Mutations in a minibinder against a PDEase domain

The target was a PDEase domain-containing protein from Bilateria.

Target sequence: MAKQKVALECLSYHATASQDQTDKLLNDTIQSAETYNLYSFKFIDFDLEDDDTCRAVVRMFLQCNLVQMFQIPYDVLCRWVLSVRKNYRPVKYHNWRHALNVAQTMFAMLKTGRMERFMTDLEIFGLLVACLCHDLDHRGTNNAFQTKTESPLAILYTTSTMEHHHFDQCVMILNSEGNNIFEAMSPDDYRRIMKVVENAILSTDLAAYFKKRNAFLEVVDNGEFDWQGEDRKE

Starting binder sequence: DEEEEIEEEFEEFEEMIEALFEFLRKSSNSEKKIALLLAIADLYPQYMQRLIENGENPEEFRDKATELFEEAVEEFPEALER

All structures and binding effects described here were computed, and however plausible, they remain predictions without measurement.

Under Q46Y and E53K, predicted binding was preserved relative to the reference, the best design so far and initially the starting binder. In helix 2, Gln46 had hydrogen-bonded to target Lys211, whereas the tyrosine lay against Lys211 and Tyr93 and made a backbone hydrogen bond with the latter. Lys53 lost the glutamate's hydrogen bond to target Tyr93. These changes may have offset each other, and neither mutation was kept.

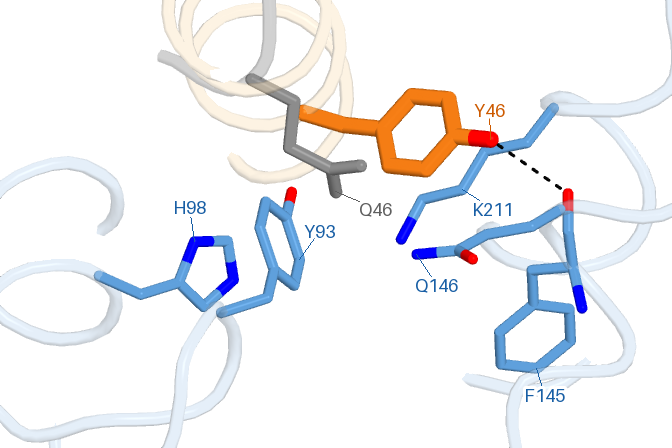
Q46Y near target Tyr93, His98 and Lys211, with the old side chain in gray, the new one in orange and target residues in blue. In every panel, a dashed line is a polar contact in that particular model; the discussion ignores those that don't recur across predictions.

The design carrying A41Y and T66W showed greatly diminished predicted binding. Binder Ala41 had sat against target Thr105 and Met106, while Thr66, in helix 3, had only grazed target Phe41 and Lys42. The mutant could not be placed reliably on the target. One or both aromatic rings probably needed more room than was available.

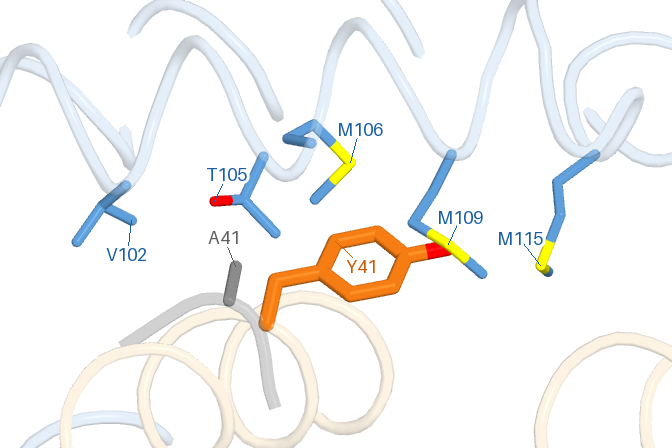
A41Y with target Val102, Thr105, Met106 and Met109.

The I40W and F76E variant was predicted to engage the target about as strongly as the reference did. Ile40, in helix 2, had contacted target Met109 and Phe216; the tryptophan retained Met109 and exchanged Phe216 for Thr105, suggesting room for a larger hydrophobic group. Glu76 rested against target Arg117, which the phenylalanine had scarcely reached. The reference was unchanged.

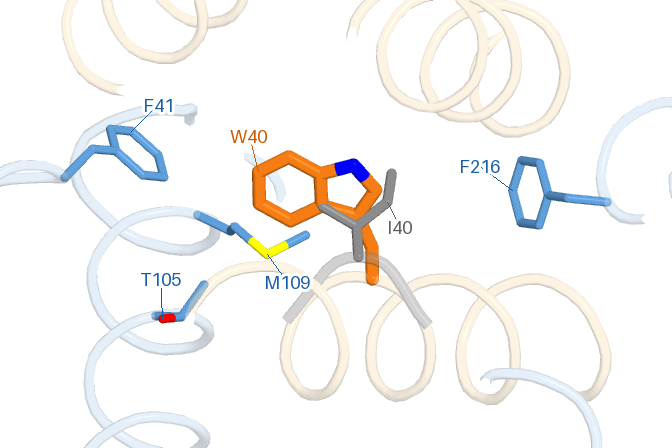
I40W with target Phe41, Thr105, Met109 and Phe216.

Predicted binding was severely impaired under L24K and R62D. Leu24, in helix 1, had covered target Met115 and Phe118, but the lysine reached only Phe118. In helix 3, Arg62 had lain along target Lys42 and Ile44; the shorter aspartate lost Ile44, kept Lys42 and hydrogen-bonded to the backbone of Phe41. Placing a charge on a hydrophobic patch at position 24 was a plausible cost, although the mutations were not separated.

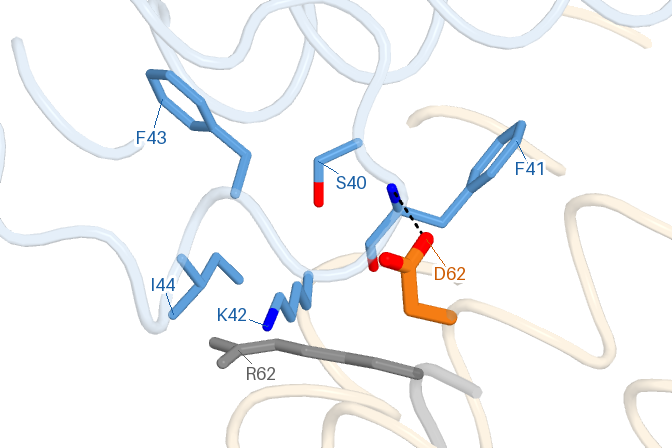
R62D with target Phe41, Lys42 and Ile44.

With E15A and T66L, modelled binding was diminished. Glu15, in helix 1, had formed a salt bridge with target Arg213, whereas the alanine merely brushed Asn214. Binder Met16 also left target Phe216. Leu66 gained packing against target Phe41 and Thr112, which apparently did not compensate for the losses along helix 1, or carried a cost of its own.

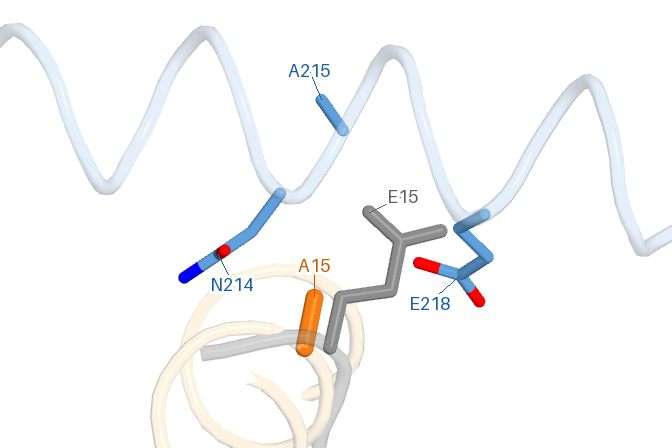
E15A, with the old binder laid onto the new pose, beside target Asn214, Ala215 and Glu218.

The L37K and P45Y variant was predicted to bind far less strongly than the reference. Both positions lay in helix 2, Leu37 against target Met106 and Met119, and Pro45 against Asn101, Val102 and Thr105. No dependable bound arrangement emerged. A charge among the methionines or a large ring in place of the compact proline could each have been responsible.

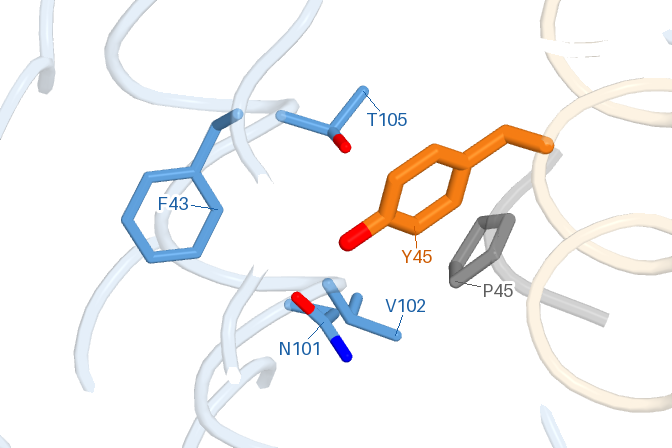
P45Y with target Asn101, Val102 and Thr105.

Under L20A and P45V, computed binding was essentially preserved. Shortening Leu20 removed its contact with target Met115. Val45 kept the proline's contacts with target Asn101 and Val102 and exchanged Thr105 for His98. The binder shifted, losing other helix 1 contacts while helix 2 gained some, including Leu36 against target Leu206. A small side chain thus seemed acceptable at position 45, but the mutations were not carried forward.

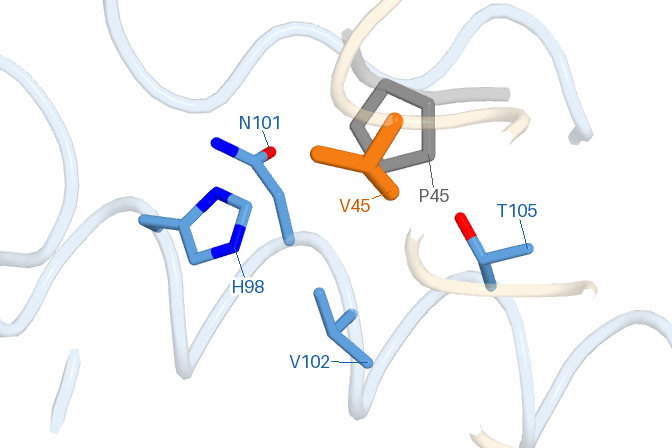
P45V with target His98, Asn101, Val102 and Thr105.

The design with P45L and Q46D had diminished predicted binding. Leu45 still met target Asn101 and Val102 but lost Thr105, and Asp46 turned the glutamine's hydrogen bond to target Lys211 into a salt bridge. Despite this charge pairing the design fell behind, possibly because leucine was too large for a site that had accepted valine.

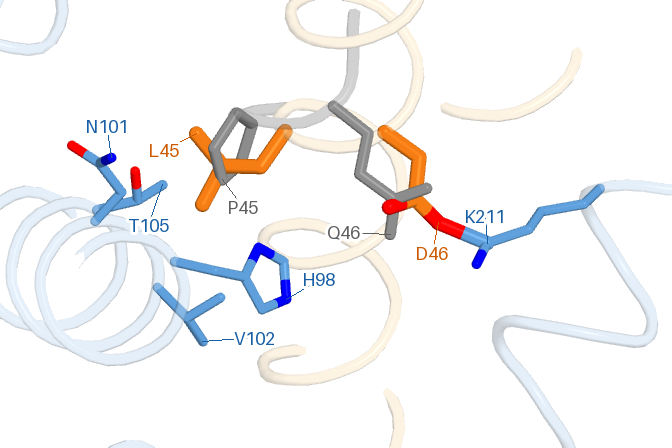
P45L and Q46D with target His98, Asn101, Val102, Thr105 and Lys211.

The I40E and E78T variant engaged the target far less strongly in the model than the reference did. Glu40 remained against target Met109 but lost Phe216, and Thr78 gave up a marginal contact with target Arg117. Binder Glu15, Met16 and Leu20 also lost packing. Since the tolerated tryptophan had lost Phe216 too, the likelier problem was a carboxylate in hydrophobic surroundings.

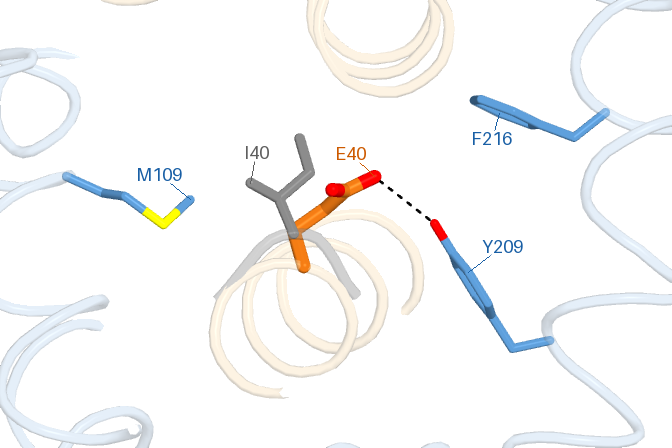
I40E with target Met109, Tyr209 and Phe216.

Modelled binding was strongly impaired under L37M and P45F. Met37 kept the leucine's partners, target Met106 and Met119, and added Met109, Leu110 and Met115. Phe45 lay against target His98 and Asn101 but lost Val102 and Thr105. Together with the tyrosine, leucine and valine designs, this suggested a size limit at position 45. However, both aromatic substitutions had accompanied a mutation of Leu37, which could also have contributed.

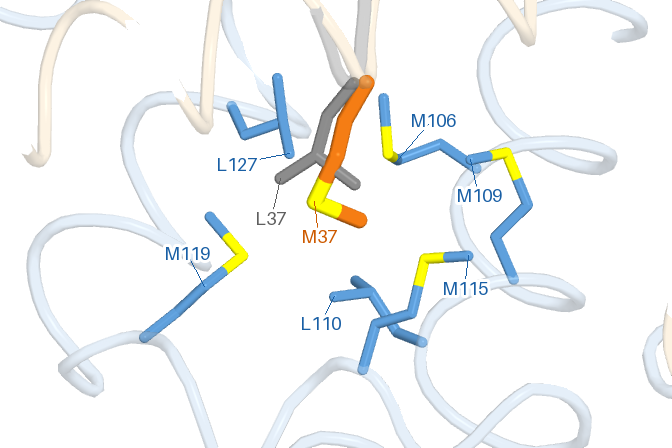
L37M with target Met106, Met109, Leu110, Met115, Met119 and Leu127.

With L24I and T66M, predicted binding was diminished. Although as hydrophobic as leucine, Ile24 held neither target Met115 nor Phe118, and binder Ser30 lost its hydrogen bond to target Glu123. Met66 settled against target Phe41. Side-chain shape may therefore have mattered at position 24, but every enlargement of Thr66 had also appeared in a poorer design, leaving the cause open.

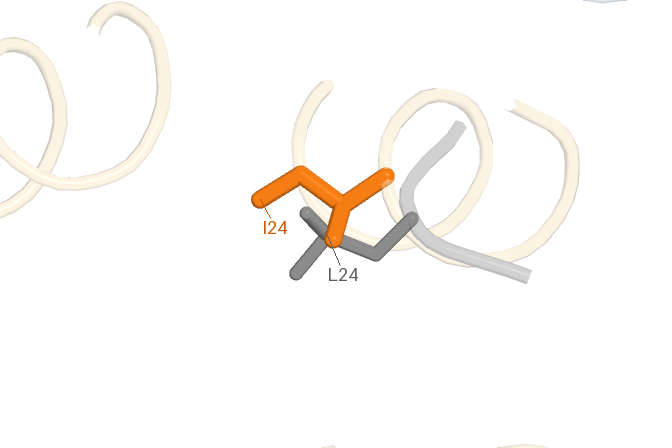
L24I, with the old binder laid onto the new pose and no target residue close enough to be drawn.

The Q49E and V73L variant was predicted to engage the target more strongly than the reference did. Gln49, in helix 2, had made no lasting contact, whereas the glutamate hydrogen-bonded to target His98 and Asn101. In helix 3, Val73 had touched target Gly113 and Arg114; the longer leucine left Arg114 and reached Phe41, Met109 and Thr112 as well as Gly113. The binder shifted, bringing its Glu53 against target Lys92 and breaking the salt bridge between its Glu15 and target Arg213. Both the added hydrogen bonds and the fuller hydrophobic packing could have helped. This design became the reference.

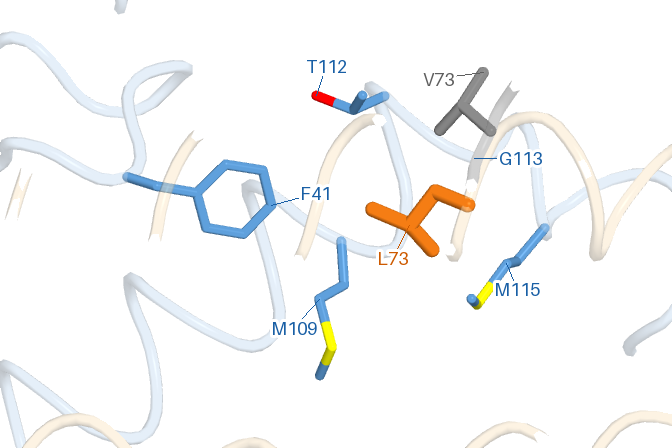
V73L, with the old binder laid onto the new pose, among target Phe41, Met109, Thr112 and Gly113.

Under K33E and F69N, predicted binding was severely impaired. Lys33, in helix 2, had only skimmed target Phe118 in the new reference, and the glutamate found no stable partner. Phe69, in helix 3, had lain against target Phe41 and Met109; the asparagine kept Phe41 and hydrogen-bonded to Thr112 but lost Met109. The binder moved, and its Glu49 lost the hydrogen bond to target Asn101. A small polar group was probably a poor substitute for the ring, although the charge reversal may have added to the loss.

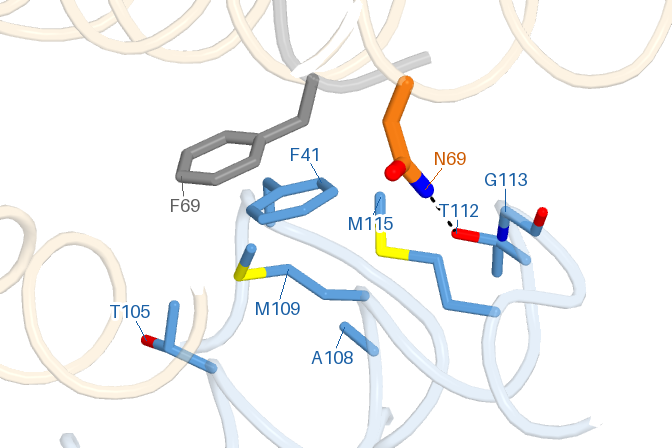
F69N with target Phe41, Met109 and Thr112.

The design with E31L and M48L showed enhanced predicted binding. Glu31, in helix 2, had hydrogen-bonded to target Asn199. The leucine packed against Val196 and Asn199 while making a backbone hydrogen bond with the latter, and binder Ile34 gained target Leu127. Neither methionine nor leucine at position 48 contacted the target consistently. The added hydrophobic contact at position 31 was the more evident explanation, though an indirect effect of Leu48 was not excluded. Both mutations entered the reference.

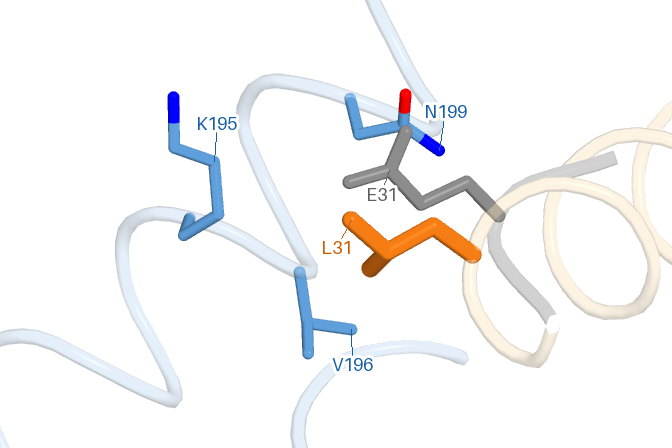
E31L with target Lys195, Val196 and Asn199.

The E14K and A19S variant was predicted to bind about as strongly as the reference. In helix 1, position 14 had no persistent target contact with either charge, and Ser19 lost the alanine's contact with target Phe216. Binder Arg62 gained a hydrogen bond to the backbone of target Lys42. Both positions appeared peripheral, and the mutations were not kept.

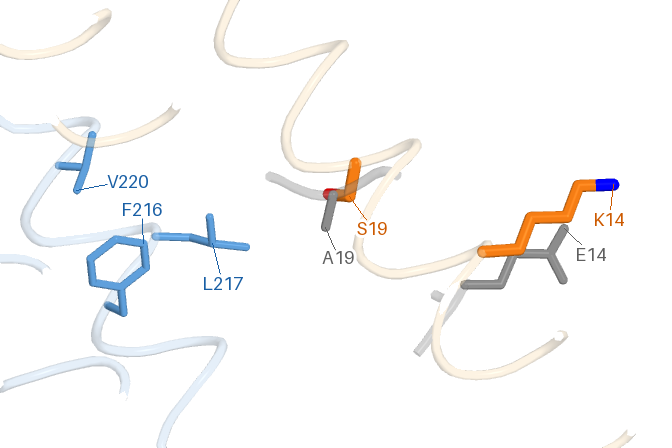
A19S and E14K, with target Phe216, Leu217 and Val220.

The best design overall carried E31L, M48L, Q49E and V73L, and its predicted binding was far better than that of the starting binder, with a confidently modelled interface.

Final binder sequence: DEEEEIEEEFEEFEEMIEALFEFLRKSSNSLKKIALLLAIADLYPQYLERLIENGENPEEFRDKATELFEEALEEFPEALER

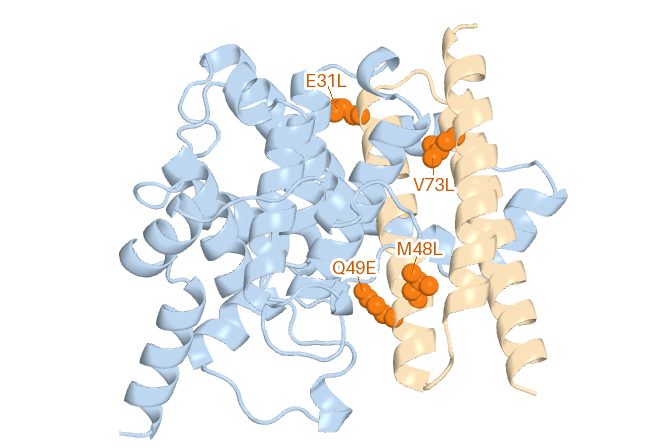
The final complex, with the target in pale blue, the binder in pale orange and side chains that differ from the start as orange spheres.

Taken together, the predictions favored a hydrophobic interface carried mainly by binder helices 2 and 3, with the caveat that mutations were only assessed in pairs. In helix 2, they favored leucine at 31 against target Val196, leucine at 37 among Met106, Met115 and Met119, and a hydrophobic residue at 40 against Met109. Compact residues suited positions 41 and 45, facing the target helix that bears Asn101 to Met106. In helix 3, Phe69 and Leu73 together covered target Phe41 and Met109. Among polar contacts, the favored arrangement had binder Glu49 hydrogen-bonded to target His98 and Asn101, and retained Gln46 at target Lys211, Glu53 at Lys92 and Arg62 along Lys42 and Ile44.

The predictions disfavored designs with a charge at binder positions 37 or 40, an aromatic ring at 41, a residue larger than valine at 45, or a small polar residue at 69. Designs that replaced Leu24 or enlarged Thr66 in the starting binder also fared worse, even where position 66 gained packing, so added contacts alone did not ensure better predicted binding.